# Design review: a minibinder for a YbaK domain

The starting design is a helical minibinder of 65 residues, set against a bacterial YbaK/aminoacyl-tRNA synthetase-associated domain-containing protein. All structures and binding effects described here are computed, and none has been measured.

Target sequence: MPDVEEYLKSNGIEFVRHEHPAIFTMADEEKYCPHIPGVAGKNLVIKGKKTGRIFLVILATAKRADLKKFAKIAGESKISFAGPEILREKLDLEPGSVSPFGLINDKNHEIFVYIDKELYETDLLNFHPNINTASLEITKEMFRKFLELLQNKIEIIEL

Starting design: GEEERKKRFEELSARMEKVFEEGDPVKMIELGIDVFGAQYAAEKENTKENLDTFEAILKELEALQ

Co-folded model of the target and the binder:
């Protein structure tokens, strides 16, 4: 698995690293990470049950995802969460470490990326760097620079 | 013991797989994230505490269906 922080640095993407205990649940996040600067992002890996398409849906952790709206926008009649086996096979990720930076492991650029507009326009964000013991504080400018490196199809939507 | 905890983990994981296959992700959004995390925690460190947490979240998820 490529080192996310090394990848970001080599591409001129600046961030501030914050270490913390391992995060497995939202309760852990609230307990160990409330002081980390920026709006925390949450990352939903969704499967279209009929199409087999895999989606990464990114929004603020505190915001409720309207998955019915997402499914309609994406053109999917039936969706489910992607299980741990799909995460490992397609992204080389474990549960609890899913982040937008995991997309560097999507070598065939098969994952469709949907980013909530509110998050996309947020000045300061934080995400895990594919490990659950650190968070990367990253500006809007640097996050967008990272997205520009990806070959995946990326859409900004209103959830 | 450890063997009993491993068996419990496998049983909980099978229940989780069923609820994701049959369930409505719209209803499960926040608990779905947490149950994957709790499963991973129990897999990484197979303790009674982690298994209890995994089962508690799974029961909430099952109740939403």
């Amino acid at each position: 698995m490529p080192d996310v922080e090394e990848y970001l640095k080599s591409n001129g993407i600046e961030f501030v690293r914050h270490e913390h205990p391992a995060i497995f649940t939202m309760a852990d996040e609230e307990k160990y990470c409330p002081h980390i600067p920026g709006v925390a992002g949450k990352n939903l890996v969704i499967k279209g049950k009929k199409t087999g398409r895999i989606f990464l849906v990114i929004l603020a952790t505190a915001k409720r995802a309207d998955l019915k709206k997402f499914a309609k926008i994406a053109g999917e009649s039936k969706i489910s969460f992607a299980g741990p086996e799909i995460l490992r096979e397609k992204l080389d990720l474990e549960p609890g470490s899913v982040s937008p930076f995991g997309l560097i492991n999507d070598k065939n650029h098969e994952i469709f990326v949907y980013i909530d507009k509110e998050l996309y326009e947020t000045d300061l964000l934080n995400f895990h760097p594919n490990i659950n013991t650190a968070s990367l504080e990253i500006t809007k400018e640097m996050f967008r620079k990272f997205l520009e490196l990806l070959q995946n199809k990326i859409e900004i939507i209103e959830l | 013991g450890e063997e009993e905890r491993k068996k419990r983990f496998e049983e909980l994981s099978a229940r989780m797989e069923k609820v994701f296959e049959e369930g409505d992700p719209v209803k499960m959004i926040e608990l779905g994230i947490d149950v994957f995390g709790a499963q991973y925690a129990a897999e990484k460190e197979n303790t009674k505490e982690n298994l209890d947490t995994f089962e508690a979240i799974l029961k909430e998820l099952e109740a939403l269906q």

The binder's second helix lays P25, V26 and I29 across target A65, L67, K68 and the I79–F81 strand. From its third helix, I33 and D34 meet target M26, while F36 and Y40 reach target P95. At the edges, binder E30 and E43 form salt bridges with target K42 and R88. Each change below is made to the binder, on the best design so far.

Candidate 1 combines P25→Y, I29→S, D34→H and F36→V. The original P25, I29 and F36 all touch target F81, and D34 hydrogen-bonds to the backbone of target M26. Predicted binding is reduced, and no reliable pose emerges. Shrinking two hydrophobic side chains may be costly, but the four effects cannot be separated.

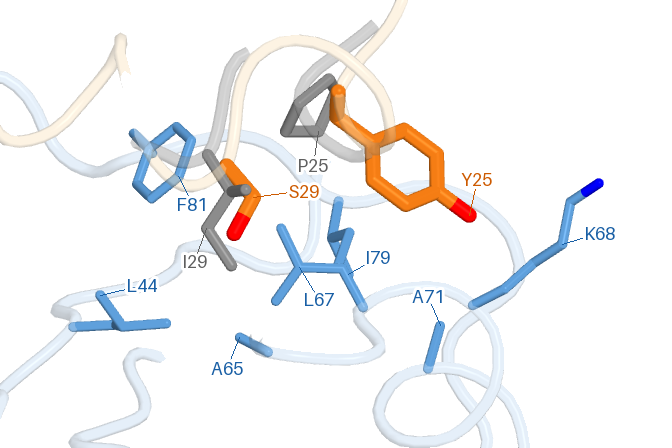
P25→Y and I29→S near target L67, I79 and F81, with old side chains gray, new ones orange and target residues blue. The close-ups each come from a single predicted structure, whose polar contacts are dashed; some don't hold up in repeat predictions, and the text doesn't count them.

Candidate 2 makes G32→I in the third helix, where glycine only grazes target F81. The change is predicted to boost binding and is kept. Isoleucine packs against that ring, probably covering nonpolar surface that glycine leaves open. Binder E30 also switches its salt bridge from target K42 to R64.

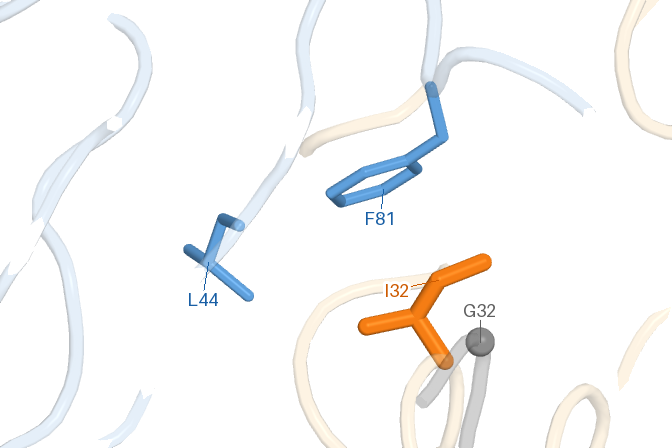
G32→I beside target L44 and F81.

Candidate 3 carries F20→L, P25→Y, Y40→E and E43→Y. F20 and P25 lie against target F81, Y40 touches target F24, E94 and P95, and E43 pairs with target R88. Predicted affinity decreases sharply, and the binder cannot be placed with confidence. A glutamate near target E94 could be repelled, though it is only one suspect.

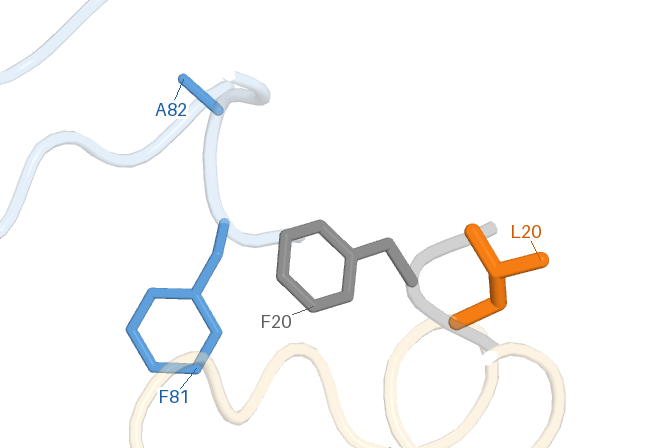
F20→L overlaid on the earlier pose, near target F81 and A82.

Candidate 4 tries G37→A, at a third-helix position that just brushes target F24. It is a poorer predicted binder. Alanine does pack against that ring, but binder I33 loses target M26. Even a methyl group here may nudge the helix out of place.

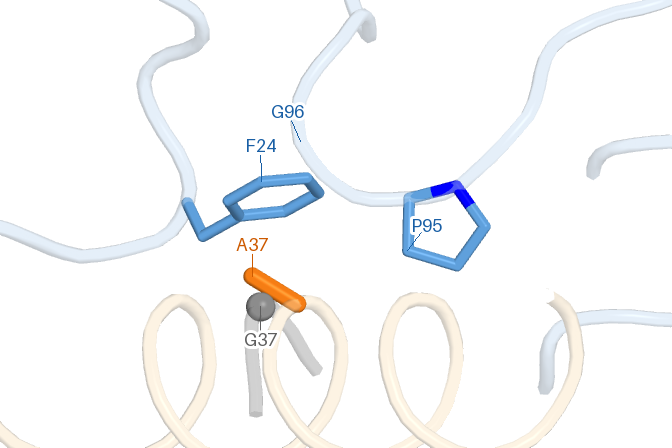
G37→A near target F24, P95 and G96.

Candidate 5 makes F20→A, at a first-helix residue resting on target F81. The modelled interface deteriorates badly, leaving no dependable pose. Alanine is probably too small to cover the target ring or support the neighbouring binder side chains.

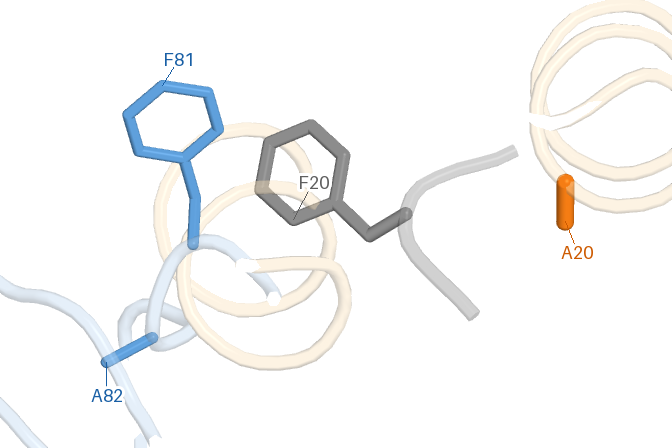
F20→A overlaid on the earlier pose, beside target F81 and A82.

Candidate 6 brings together V26→L, I33→V and A41→L. V26 contacts target K68, I33 sits among target M26, K42 and L44, and A41 meets target F24. Predicted binding is greatly reduced, with no settled placement. All three stay hydrophobic, so poor fit is a plausible cause, though no single position can be blamed.

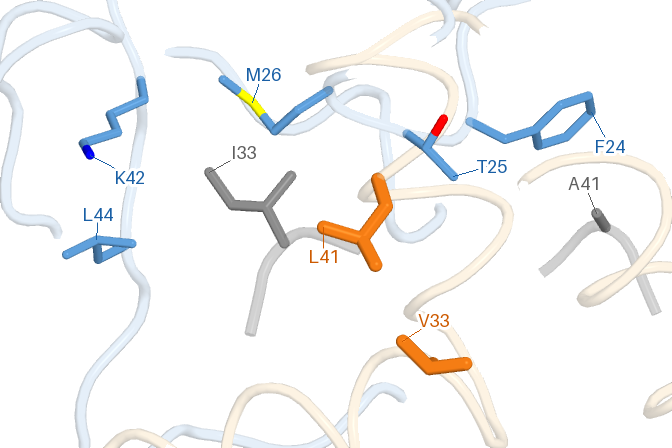
I33→V and A41→L overlaid on the earlier pose, near target F24, M26, K42 and L44.

Candidate 7 has I29→L, G37→K and Y40→L. I29 nestles among target L44, A65, L67 and F81, while G37 and Y40 flank target F24. The set is predicted to diminish binding severely and yields no trustworthy pose. Lysine may crowd position 37, where alanine is already unfavorable, but the other changes could contribute.

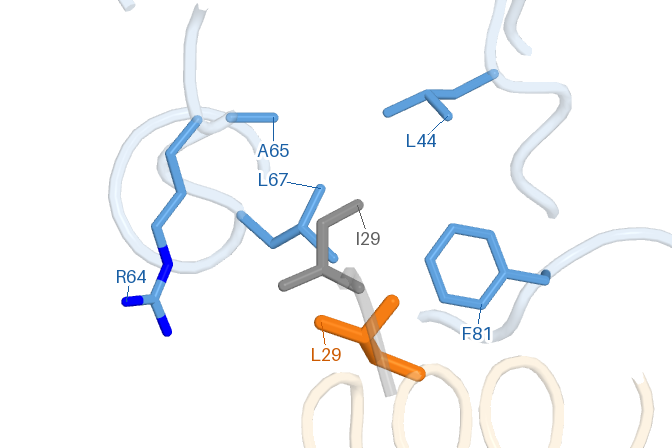
I29→L overlaid on the earlier pose, among target L44, A65, L67 and F81.

Candidate 8 tests P25→A, near the start of the second helix, where proline touches target I79 and F81. Predicted affinity decreases. Alanine keeps both contacts and adds target S80, so the contacts do not explain the result. Proline's rigid ring may help shape the start of this helix.

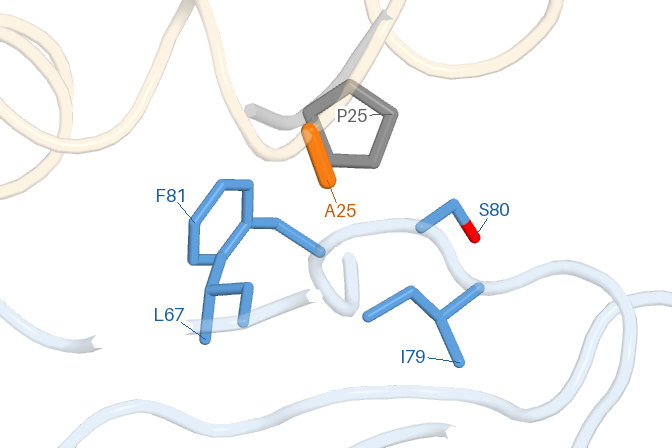
P25→A beside target I79, S80 and F81.

Candidate 9 makes A38→M, at a third-helix site with only a glancing contact to target F24. This is a far poorer predicted binder, and its position on the target is uncertain. So marginal a contact offers no clear explanation.

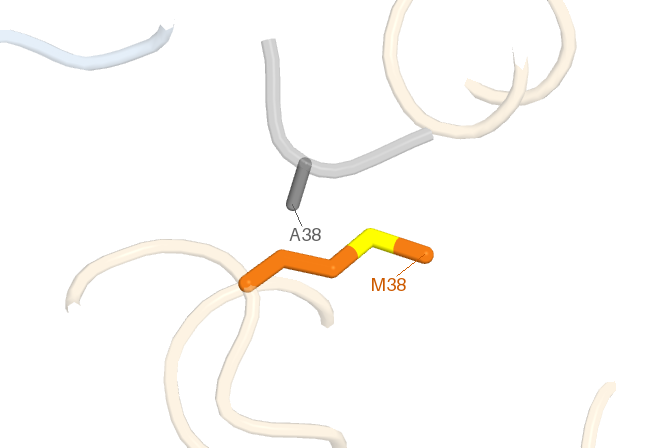
A38→M overlaid on the earlier pose, with no target residue close enough to draw.

Candidate 10 joins P25→F, F36→M and A38→E. P25 rests on target I79 and F81, F36 on target G83, P84 and P95, and A38 skims target F24. Predicted binding falls steeply, without a credible pose. Positions 25 and 38 have each proved sensitive alone, so this says little about methionine at 36.

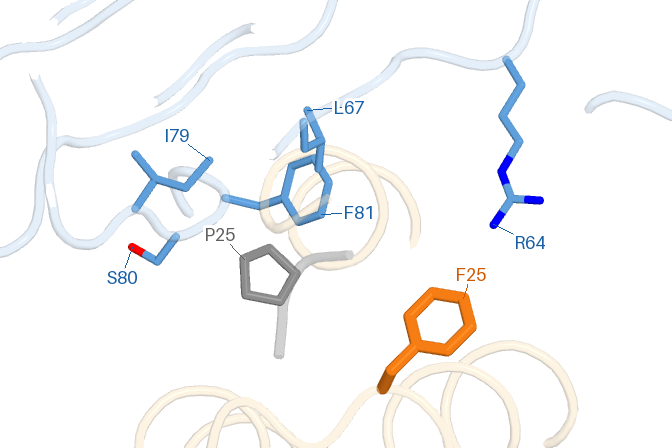
P25→F overlaid on the earlier pose, near target L67, I79 and F81.

Candidate 11 puts P25→D at the same contact with target I79 and F81. The modelled interface deteriorates. Aspartate retains only target F81, and binder E21 loses its backbone hydrogen bond to target K49. A charge probably suits this nonpolar patch poorly, on top of any cost of losing proline.

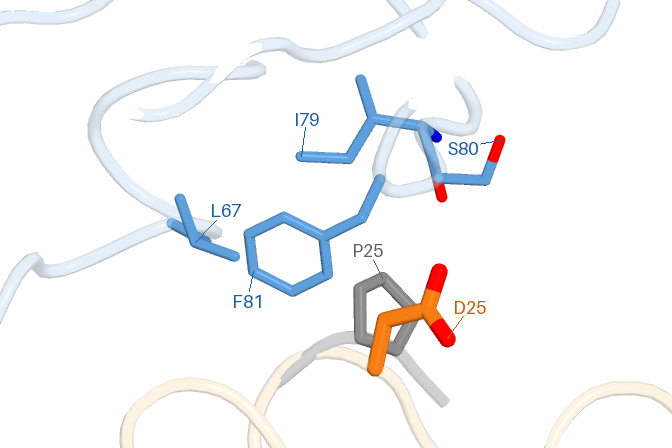
P25→D near target L67, I79 and F81.

Candidate 12 combines P25→L, V26→E, Y40→R and A41→V. P25 and V26 touch target I79, F81 and K68, while Y40 and A41 share target F24. Predicted binding is reduced. New contacts do form: L25 reaches target L67, E26 hydrogen-bonds to the backbone of target L67 and K68, and R40 bonds to target S97. However, binder I29 loses target F81, and the gains may not make up for disturbed central packing.

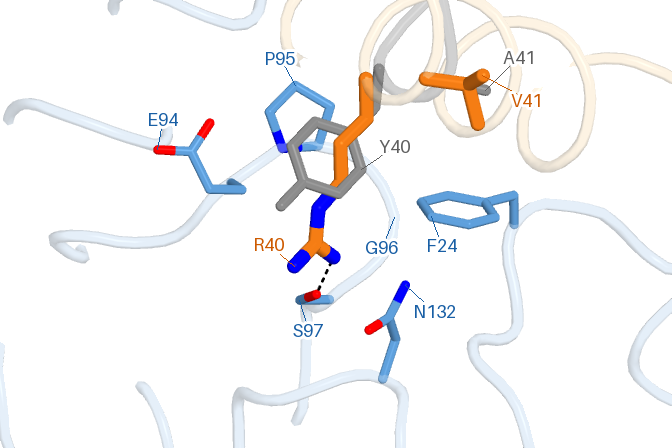
Y40→R and A41→V near target F24, E94 and S97.

Candidate 13 makes F36→Y, where the ring lies against target G83, P84 and P95. Predicted affinity increases, and this becomes the best design so far. Tyrosine packs with target L87 and P95 and hydrogen-bonds to the backbone of target A82, while binder M16 and Q39 pick up target P84. The added hydroxyl likely satisfies a polar backbone group within a hydrophobic site.

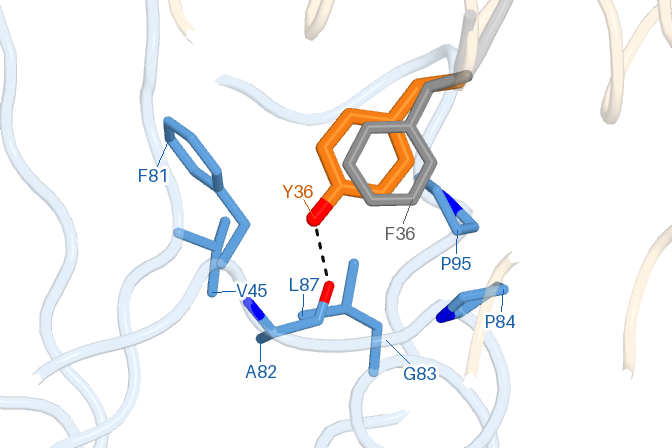
F36→Y among target A82, P84, L87 and P95.

Candidate 14 carries M16→L, E17→K, E21→R and I32→L. M16 and E17 touch target P84, E17 also bonds to the backbone of target E85, E21 pairs with target K47, and I32 contacts target F81. Together they are predicted to diminish binding. The pose shifts, and of the four new residues only L32 holds a steady contact, still with target F81. The charge reversals may help dislodge the first helix.

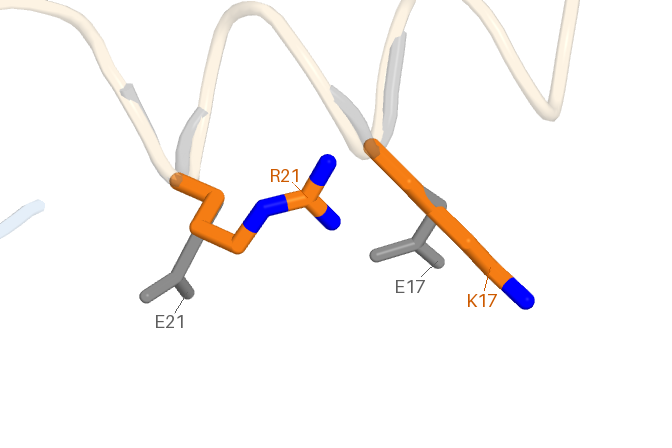
E17→K and E21→R with the old binder overlaid on the new pose, and no target residue close enough to draw.

Candidate 15 tests E21→M, at the glutamate that has a salt bridge to target K47 and a backbone hydrogen bond to target K49. The result is a poorer predicted binder. The backbone bond survives but the salt bridge goes, suggesting that the negative charge matters.

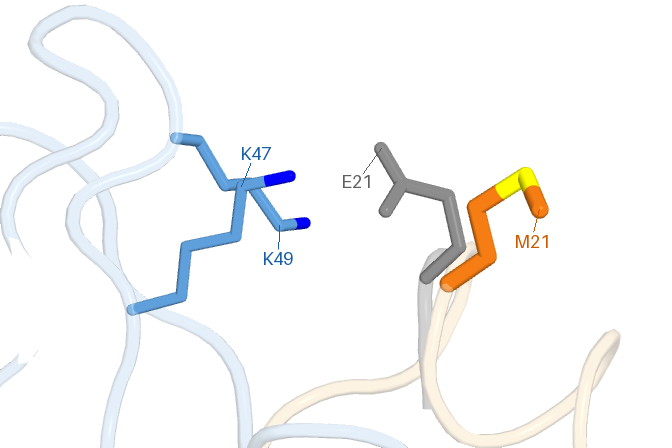
E21→M beside target K47 and K49.

Candidate 16 has V26→E, I32→A, Y40→L and E43→K. V26 touches target K68, I32 target F81, and Y40 target F24, E94 and G96; E43 pairs with target R88 but lies near target E94. Predicted affinity decreases. E26 bonds to the backbone of target K68, and K43 pairs with target E94, but binder F20 loses target A82 and G83. Alanine still touches target F81, though its smaller surface may give back some of isoleucine's benefit.

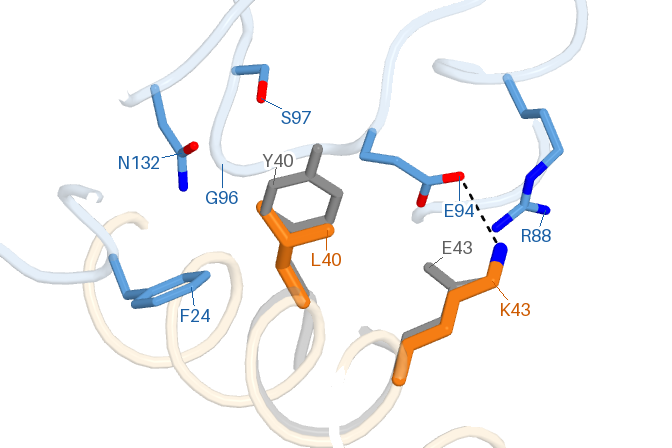
Y40→L and E43→K near target F24, R88 and E94.

Candidate 17 groups M16→Y, E21→Q, P25→M and E30→I. M16 touches target P84, P25 meets target I79 and F81, and the glutamates pair with target K47 and R64. The modelled interface deteriorates greatly, and no convincing pose remains. Removing two salt bridges along with the proline is a likely cause.

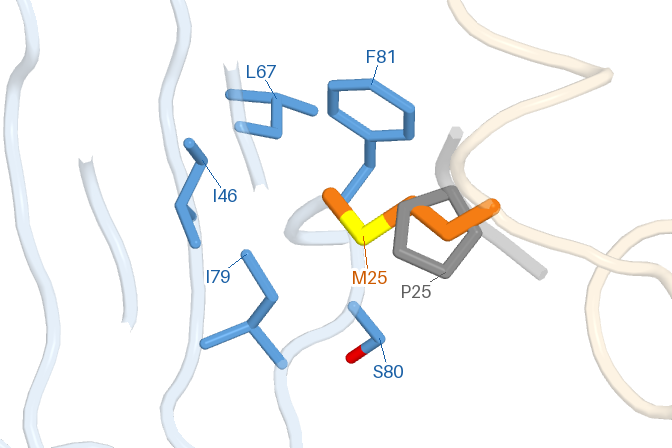
P25→M near target L67, I79 and F81.

Candidate 18 combines F20→L, V26→E and Y36→M. F20 covers target F81 through G83, V26 touches target K68, and Y36 bonds to the backbone of target A82. Predicted binding is improved, and all three are carried forward. L20 makes only faint contact, but M36 packs against target G83, P84, L87 and P95. E26 gains backbone hydrogen bonds with target R64 and K68, despite lying near target D66. These gains may outweigh the lost aromatic contacts, although no change is isolated.

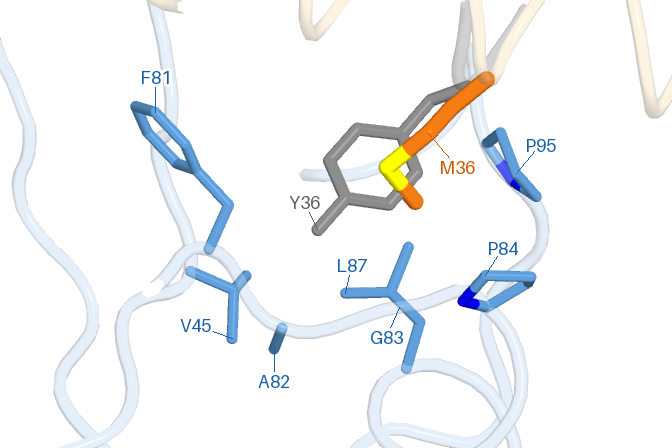
Y36→M among target G83, P84, L87 and P95.

Candidate 19 makes D34→S, M36→Y, Y40→L and E43→K. D34 touches target T25 and M26, M36 and Y40 share target P95, and E43 sits between target R88 and E94. The combination is predicted to boost binding and is kept. In a shifted pose, S34 hydrogen-bonds to the backbone of target F24, and Y36 to that of target V45 and A82. L40 contacts target E94 and G96. K43 pairs with target E94, while binder E10 takes over target R88, perhaps offsetting the like charge K43 brings there. L40 and K43 also appear in candidate 16, so their value may depend on context.

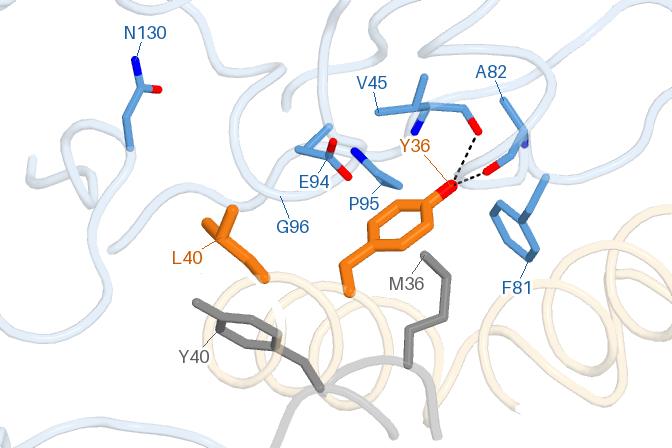
M36→Y and Y40→L near target V45, A82, E94 and P95.

Candidate 19 is the best design overall, a far better predicted binder than the start, with a confidently modelled interface. It carries F20→L, V26→E, G32→I, D34→S, F36→Y, Y40→L and E43→K.

Final design: GEEERKKRFEELSARMEKVLEEGDPEKMIELIISVYGAQLAAKKENTKENLDTFEAILKELEALQ

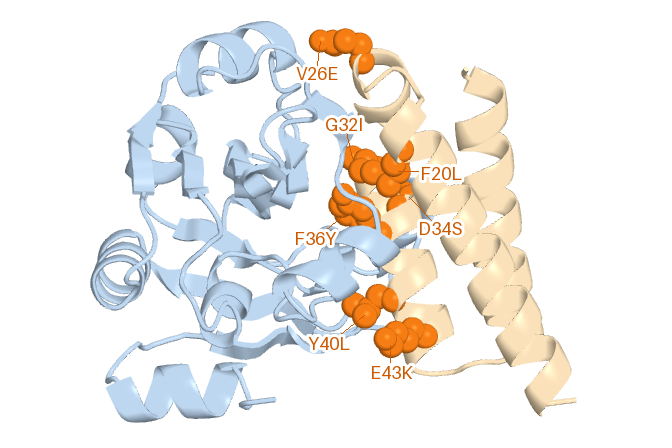
The final complex, with the target pale blue, the binder pale orange and the side chains that differ from the start as orange spheres.

The predictions favor a hydrophobic cluster around target F81, supplied by binder positions 20, 25, 28, 29 and 32. They support proline at 25, isoleucine at 32, and a substantial nonpolar residue at 20, either phenylalanine or, in the right company, leucine. Position 36 suits a large side chain against target P95: tyrosine adds backbone hydrogen bonds, and methionine also works in one combination.

Around this core, the models favor glutamate at binder 21 for target K47. The final interface also pairs binder E26 and E30 with target R64, binder E10 with target R88, and binder K43 with target E94, though none of these is tested alone. The predictions argue against replacing binder P25, cutting position 20 down to alanine, removing the charge at 21, or enlarging binder G37 and A38.